# Nanobody mutations at the surface of an SH3b domain-containing protein

The target is an SH3b domain-containing protein from Streptomyces.

Target sequence: MITAAAAATLATSTLFVGPVPATAAGCGYEATTTVHLRSGPGSGYVSLGLLREGDRLGTPKAKRGGWWKTFTMDRTASGIKAGKTGWVKKPYLRKSVCMQLD

Starting nanobody, numbered sequentially along its chain: EVQLVESGGGLVQPGGSLRLSCAASGFTFSEYNMSWVRQAPGKGLEWIGTIYFNGNDNYNPSLKSLVTISRDNSKNTLYLQMNSLRAEDTATYYCAAFKFSSSGGVKTPTSYWGQGTTVTVSS

Predicted starting complex, target first:
């Protein structure tokens, strides 16, 4: 499928009814709403700042109790520096595409 | 001018190992996430893995046991170590670089691709 491209969730690569698209699994996640980046895995931990919808995060480094330890991939809209490590509540994250594959 | 130049491809016997390199220039290598992607003849692109600007990595689960990605920011070079190669690993191997920018609230990825290096696994 797709002569020179790949896509996030539905890229395909065969002659049968639609090739399965290459996933963007290496690109990470993004916040789906305004959510805290916290110093630990829980709502009682200190907030390091707010993420806004669309702020990009890398692949989680650790998971605990519905919280994912991850890092910011660029400077966020609220001013958190790129590479800042912290914990985010998992339901507020969705997979993101940061590199198009055919 | 941005360049990504893959090298190290060639003919290798089944069961062998190979290390590919990707030399980068024209951008601040240490700020970019780097990926390896391959395309077997007649097939689509297959993501192999990504090493982020902070050194964290993530792999295609089906390839994780066979490959290792590393980077040397002092040499602006990305590496792919492949082991226990099989005929199905015959492909053109590409490196890619990407970085997000948060200027003005718009998050648009900048991405660059190399020309590829060909690996043939055959007895």
């Amino acid at each position: 499928m797709i002569t020179a491209a790949a896509a996030a969730t539905l890229a395909t690569s065969t002659l049968f009814v639609g090739p399965v698209p290459a996933t963007a699994a290496g690109c990470g996640y993004e916040a789906t709403t305004t959510v805290h980046l916290r110093s630990g895995p829980g709502s009682g931990y200190v907030s390091l700042g707010l993420l806004r919808e669309g702020d990009r995060l890398g692949t989680p480094k650790a998971k605990r109790g519905g919280w994912w330890k991850t890092f910011t991939m660029d400077r966020t809209a609220s001013g958190i520096k790129a590479g800042k490590t912290g914990w985010v509540k998992k339901p507020y994250l969705r997979k993101s595409v940061c590199m198009q594959l055919d | 001018e941005v360049q990504l130049v893959e090298s190290g491809g060639g003919l290798v016997q089944p069961g062998g190992s190979l290390r590919l390199s990707c030399a980068a220039s024209g951008f601040t290598f240490s700020e970019y996430n780097m990926s390896w992607v391959r395309q077997a003849p007649g097939k689509g692109l297959e993501w192999i893995g990504t090493i982020y600007f902070n050194g964290n990595d993530n792999y295609n689960p089906s390839l994780k046991s066979l490959v290792t990605i590393s980077r040397d920011n002092s040499k602006n070079t990305l590496y792919l170590q492949m082991n226990s190669l099989r005929a199905e690993d015959t492909a053109t191997y590409y490196c890619a670089a990407f970085k997000f920018s948060s200027s003005g609230g718009v998050k648009t990825p900048t991405s660059y691709w190399g020309q590829g290096t060909t690996v043939t696994v055959s007895s």

All structures here are predicted, and every binding outcome is computed from their interfaces rather than measured.

## The loops facing target G26, D55 and M73

What does T50Y, a threonine-to-tyrosine mutation in the binder's CDR2, do to computed binding?

Result: It goes down relative to the parent, the best design so far. Binder T50 only grazes target G26, and with tyrosine the complex cannot be placed reliably. The long phenol side chain may fit poorly here, though there are no dependable new contacts to confirm that.

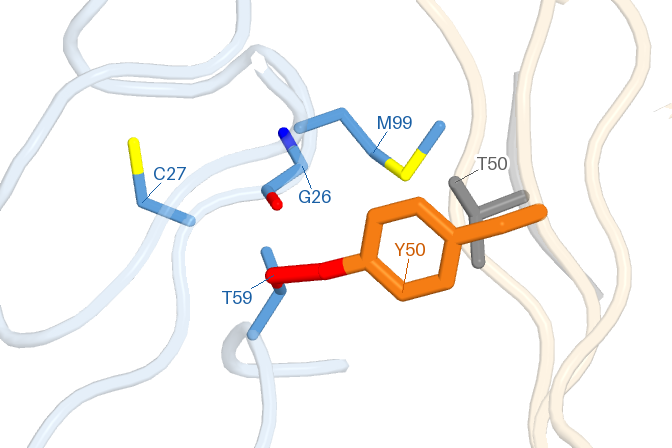
T50Y near target G26, C27, T59 and M99, with the old side chain gray, the new one orange and target residues blue. Each close-up shows one of several predicted models, with close polar atoms joined by dashes; only those that persist from model to model count as bonds in the text.

How does the binder fare with K107T in CDR3?

Result: The candidate ranks lower. Binder K107 forms a salt bridge with target D55 and a hydrogen bond to the backbone of target R75. Threonine is short and uncharged, so it probably cannot replace these links, and the candidate has no dependable binding arrangement.

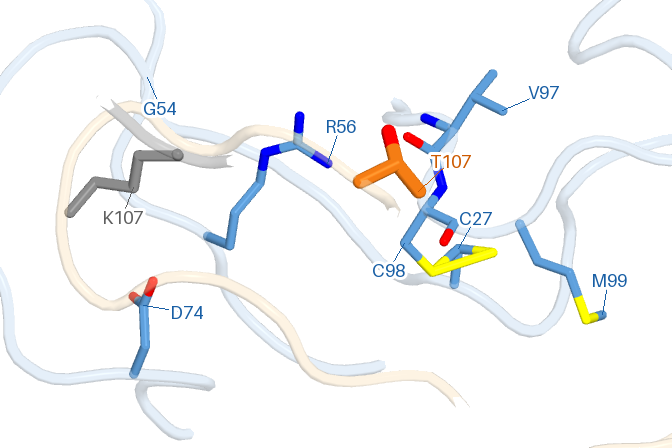
K107T overlaid on the parent's pose, near target G54, R56 and D74.

What happens when N33R puts a long, positive side chain in CDR1?

Result: Computed binding falls. Binder N33 just brushes target M73, while the arginine version yields no trustworthy pose. Either bulk or charge could be unwelcome beside that nonpolar methionine.

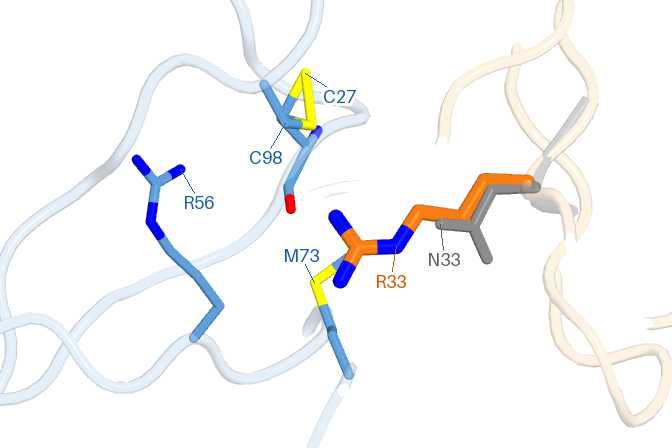
N33R overlaid on the parent's pose, near target C27, R56, M73 and C98.

Where does F100Q, in CDR3, place the binder?

Result: It ranks below the parent. The ring of binder F100 rests against target R56, M73 and C98. Flexible, polar glutamine probably cannot supply the same broad nonpolar face, although the modelled complex is too uncertain to show what it does.

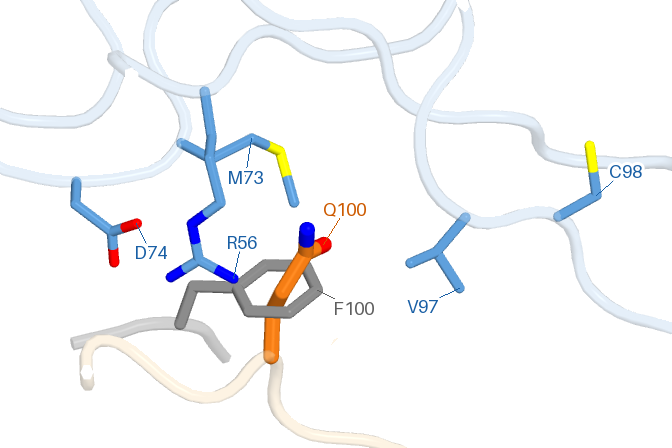
F100Q beside target R56, M73, D74, V97 and C98.

What follows from combining F98L and K107E, both in CDR3?

Result: Computed binding goes down. In the parent, F98 lies against target C27, C98 and M99, and K107 pairs with target D55. Leucine offers less surface, and glutamate would be expected to repel the aspartate. With both mutations present and no reliable pose, their shares of the loss cannot be separated.

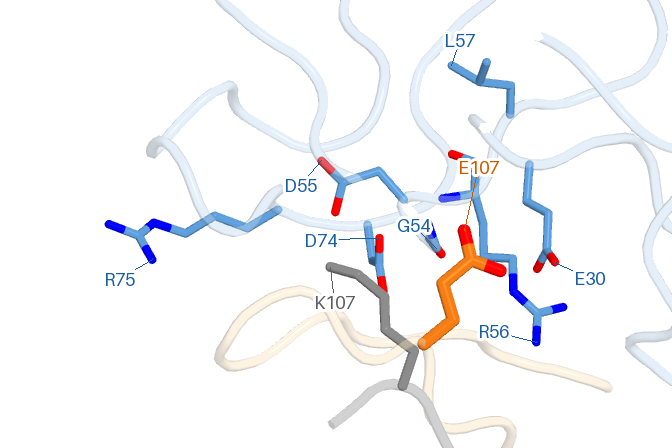
K107E overlaid on the parent's pose, near target D55, R56, D74 and R75.

How does N33M, a nonpolar mutation in CDR1, compare with the parent?

Result: This candidate ranks lower. The light touch of binder N33 on target M73 gives way to an uncertain placement of the whole binder. Since neutral methionine and charged arginine both lose ground, length is a more plausible shared cause than charge.

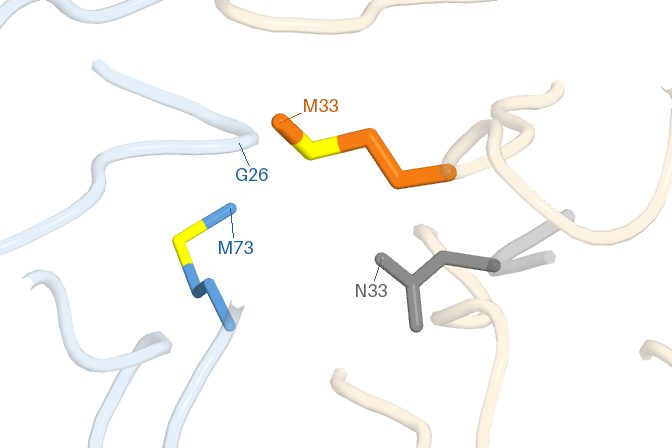
N33M beside target G26 and M73.

What do A96D and F100Y do together in CDR3?

Result: They lower computed binding. Binder A96 has only glancing contact with target M99, whereas F100 sits against target R56, M73 and C98. Adding a charge and a hydroxyl near these largely nonpolar surfaces could be costly, but no clear pose emerges and neither mutation can be blamed alone.

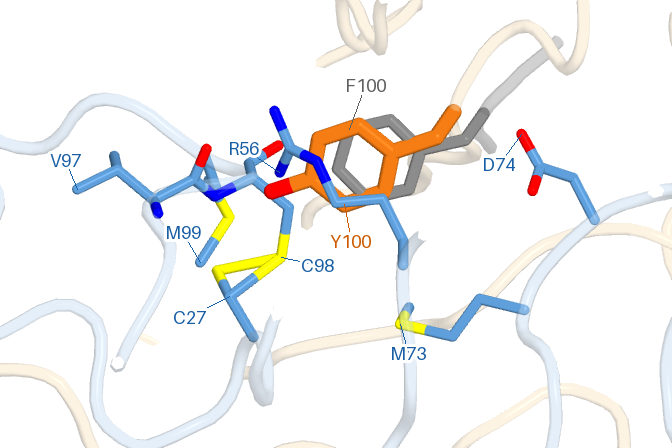
F100Y overlaid on the parent's pose, near target R56, M73 and C98.

## CDR2 and the surface around target F71

With the starting design still the parent, what is the effect of N56W in CDR2?

Result: Computed binding goes up, and this candidate becomes the parent. Binder N56 touches target K61 and F71; tryptophan keeps those neighbours and also reaches K69, T70 and T85, all in strands. Its broad ring plausibly suits a surface made of an aromatic side chain, threonines and the hydrocarbon stems of lysines. The binder also shifts, and its D57 gains a salt bridge with target K61.

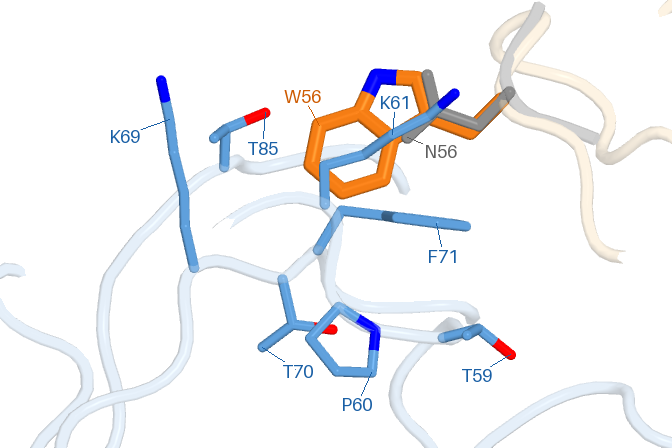
N56W beside target K61, K69, T70, F71 and T85.

What about another tryptophan in the same loop, N54W?

Result: The candidate ranks lower. Binder N54 touches target F71, and W54 extends onto M73, A82 and G83. As the pose adjusts, however, binder F53 loses target F71, M73 and G83. The tryptophan appears to displace its neighbour from a surface already covered, and a new contact between binder P109 and target C98 seems not to compensate.

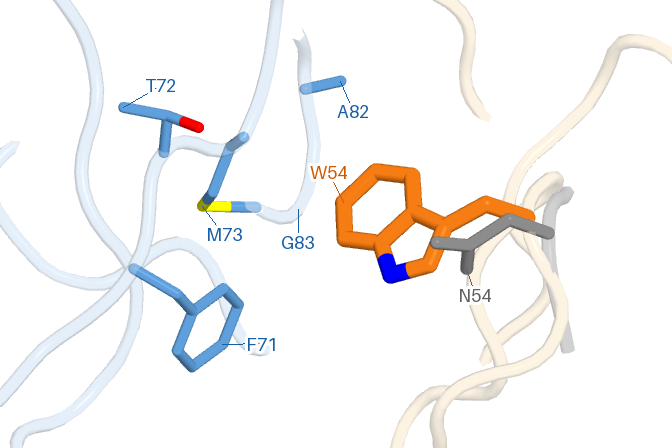
N54W near target F71, M73, A82 and G83, with the parent overlaid on the new pose.

## Around CDR1 and the base of CDR3

How does A97M, near the start of CDR3, affect the ranking?

Result: The candidate drops below the parent. Binder A97 skims target M99, but methionine finds no lasting target contact. In the shifted complex, binder F100 trades target R56 and M73 for V97, and the backbone of binder S102 loses its hydrogen bond to target D74. The added bulk may act indirectly by rearranging CDR3.

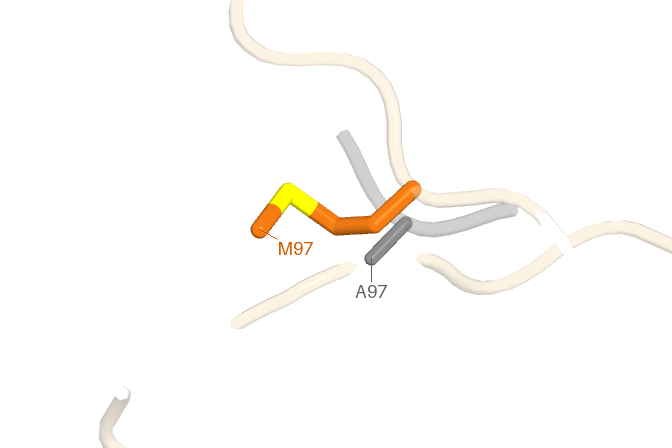
A97M with the parent overlaid on the new pose and no target residue close enough to draw.

What if N33A trims the CDR1 asparagine to a methyl group?

Result: Computed binding is about unchanged, and the parent keeps N33. The faint contact with target M73 disappears and the pose moves. Binder N54 and W56 gain hydrogen bonds to the target backbone at G83 and T59, while binder N58 and S102 lose theirs to target T59 and D74, and binder F100 leaves target R56. Position 33 seems to tolerate shrinking better than lengthening.

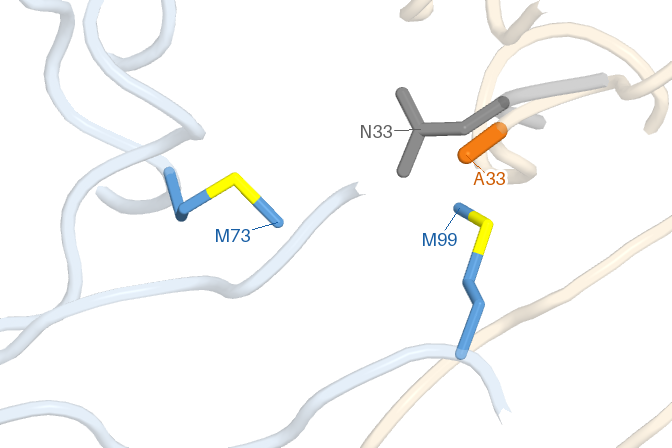
N33A beside target M73 and M99.

How does W56E in CDR2 fare alongside A96W in CDR3?

Result: The pair ranks lower. Binder E56 keeps target F71, forms a salt bridge with K61 and hydrogen-bonds to T85, but gives up K69 and T70. Binder W96 reaches target M99 and L101, where this parent's alanine has no consistent contact. With the accompanying shift, binder Y52 leaves target M73 and binder N58 leaves target T59. Losing the ring at 56 may outweigh the gains, though this candidate isolates neither mutation.

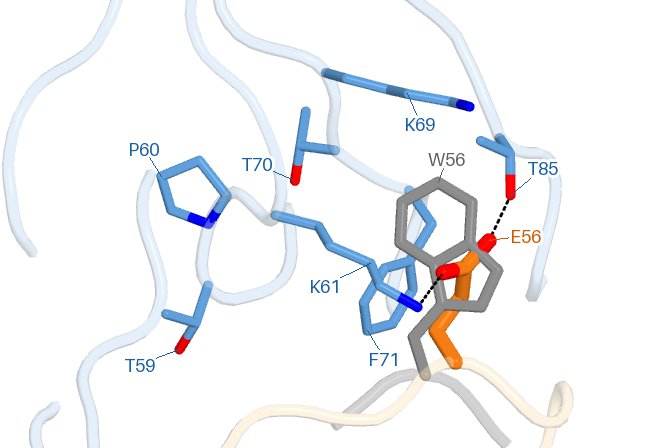
W56E beside target K61, K69, T70, F71 and T85.

Which way does S35R, in CDR1, move computed binding?

Result: It moves down. The small binder S35 sits against target M99, whereas arginine only brushes M99 and D102, forming no salt bridge with the latter. A long, charged side chain probably suits this spot poorly, even though the altered pose lets binder W56 hydrogen-bond to the backbone of target T59 and brings binder K107 against target R56.

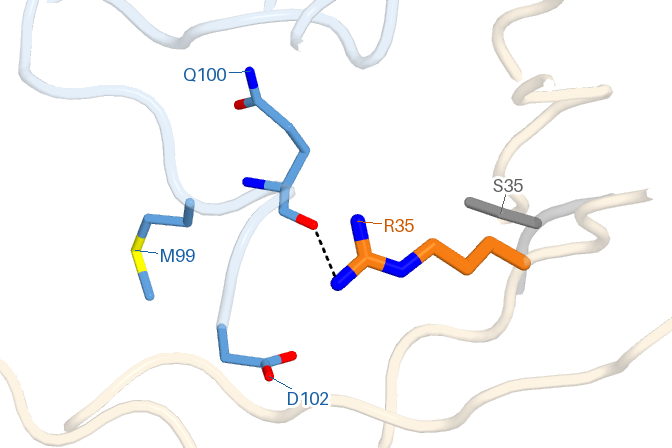
S35R beside target M99, Q100 and D102.

What does A96Y do as a single CDR3 mutation?

Result: The candidate ranks higher, so Y96 joins W56 in the parent. Where alanine has no stable contact, tyrosine lies against target C98 and M99 and hydrogen-bonds to the C98 backbone. It plausibly spans a gap that alanine leaves open. The pose changes too: binder V37 gains target M99 as binder F98 loses it, binder P109 meets target C98, and binder N58 loses its hydrogen bond to target T59. The earlier aspartate and tryptophan at 96 came with other mutations, so they do not show that only tyrosine fits.

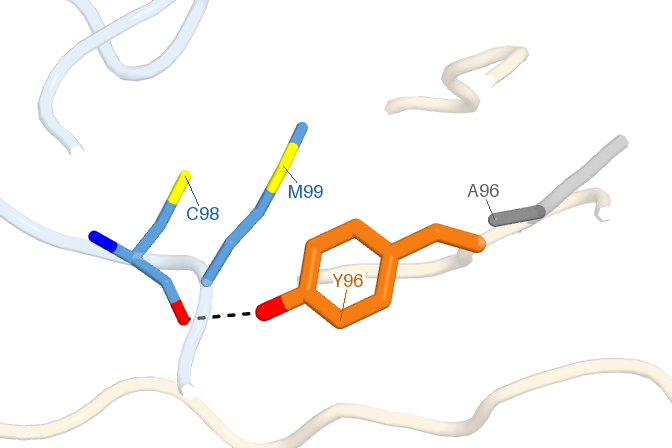
A96Y beside target C98 and M99.

## CDR2 and the C-terminal side of CDR3

What comes of pairing T50H in CDR2 with P109T in CDR3?

Result: Computed binding rises, and both mutations pass into the parent. Binder H50 settles against target G26, which threonine only grazes. Binder T109 gives up proline's contact with target C98 and lightly touches L15 and R56. As the binder moves, its Y52 gains target G58 and swaps a hydrogen bond from the backbone of G26 to that of T59, while its F100 gains target D74.

Histidine is smaller than the tyrosine tried at 50 and may fit better, but the parents differ and either mutation could drive this gain. Binder Y96 also loses its links to target C98, so its hydrogen bond there appears dispensable.

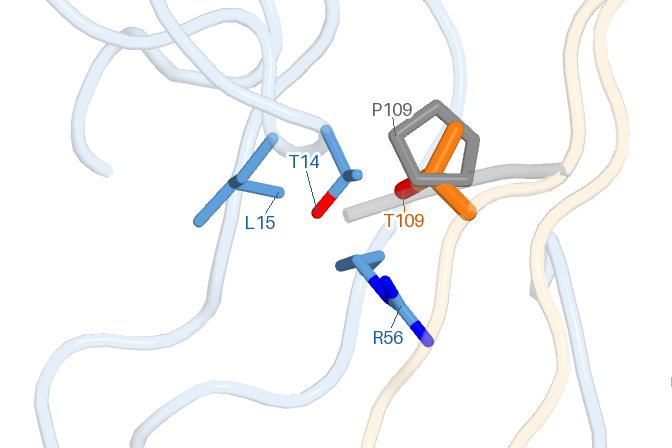
P109T near target T14, L15 and R56, with the earlier binder overlaid on the new pose.

How does the binder respond to Y52L in CDR2 with Y112W in CDR3?

Result: It ranks far lower. Binder Y52 contacts target G58, T59, F71 and M73, hydrogen-bonding to both the side chain and backbone of T59. Leucine has no hydroxyl and retains only F71 and M73. In the new pose, binder H50 also loses target G26, and binder V37 and F100 lose target M99 and V97. Neither residue at 112 consistently touches the target, making Y52L the likelier cause, though an indirect effect of Y112W remains possible.

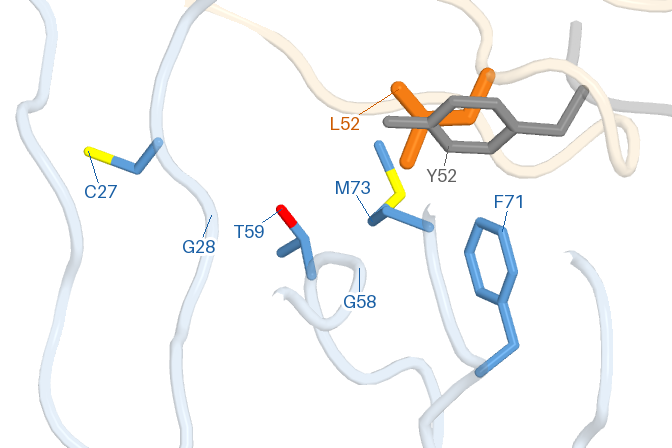
Y52L beside target G58, T59, F71 and M73.

What does W56E in CDR2 do on its own?

Result: Computed binding goes down sharply. Binder W56 covers target K61, K69, T70, F71 and T85, while glutamate keeps only F71. Nearby lysines might seem to invite a negative charge, yet E56 forms no salt bridge here. Broad ring contact appears to matter more, and the salt bridge that binder K107 gains with target D74 in the shifted pose does not rescue the candidate.

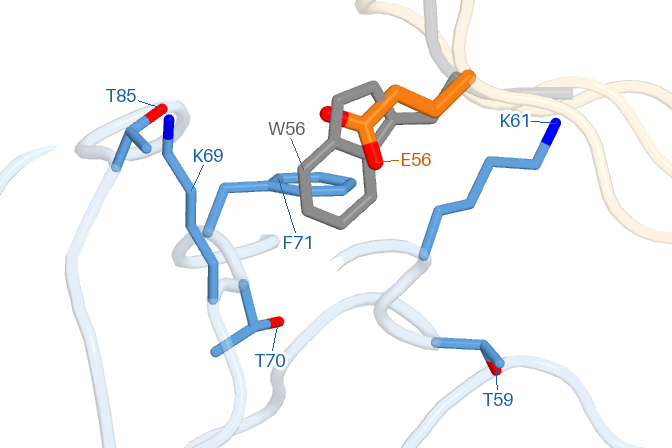
W56E beside target T59, K61, K69, T70, F71 and T85.

Where does T109H, in CDR3, leave the ranking?

Result: The candidate is roughly level with the parent, which keeps T109. Threonine's marginal contacts with target L15 and R56 vanish as the pose shifts, and histidine makes no persistent ones. Those contacts probably contribute little.

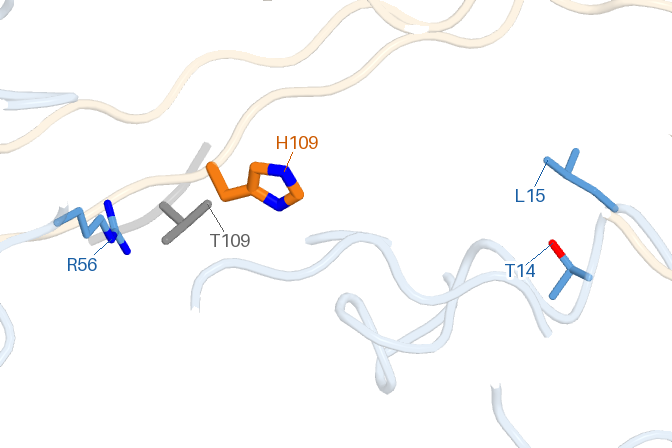
T109H beside target T14, L15 and R56.

## The whole interface

The best design overall carries T50H, N56W, A96Y and P109T. It ranks far higher than the starting nanobody, and its interface is predicted with confidence.

Its sequence: EVQLVESGGGLVQPGGSLRLSCAASGFTFSEYNMSWVRQAPGKGLEWIGHIYFNGWDNYNPSLKSLVTISRDNSKNTLYLQMNSLRAEDTATYYCYAFKFSSSGGVKTTTSYWGQGTTVTVSS

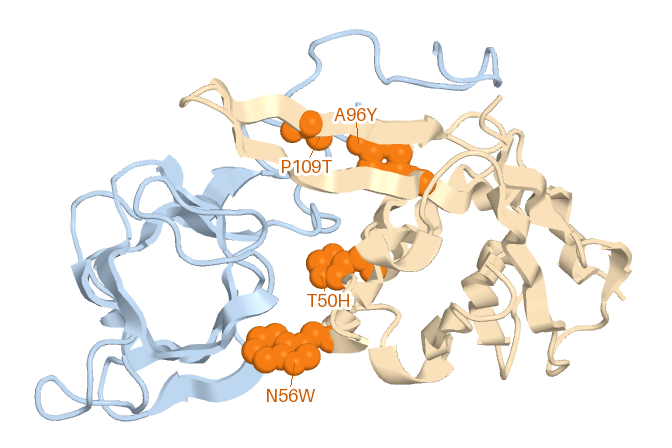
The whole final complex, with the target pale blue, the binder pale orange and the side chains that differ from the start as orange spheres.

The predictions favor an aromatic CDR2 spread over the target surface around F71. Tryptophan at binder position 56 has the clearest support, with F53 covering target F71, M73, A82 and G83 and Y52 adding hydrogen bonds to target T59. In CDR3, they favor tyrosine at 96 against target M99 and phenylalanine at 100 against target R56 and M73. Charge pairs accompany these rings: positive binder K107 with target D55, and negative binder D57 with target K61.

Nonpolar framework residues complete the modelled interface, with binder V37, L45 and W113 around target M99 and L101, and binder W47 against target A25 and G26. Binder H50 also meets G26, though its benefit is seen only together with P109T.

The predictions argue against long side chains at binder positions 33, 35 and 97, tyrosine at 50, and a tryptophan at 54 that competes with F53. They also disfavor giving up the lysine at 107, the ring at 100, probably the tyrosine at 52, and most clearly the tryptophan at 56.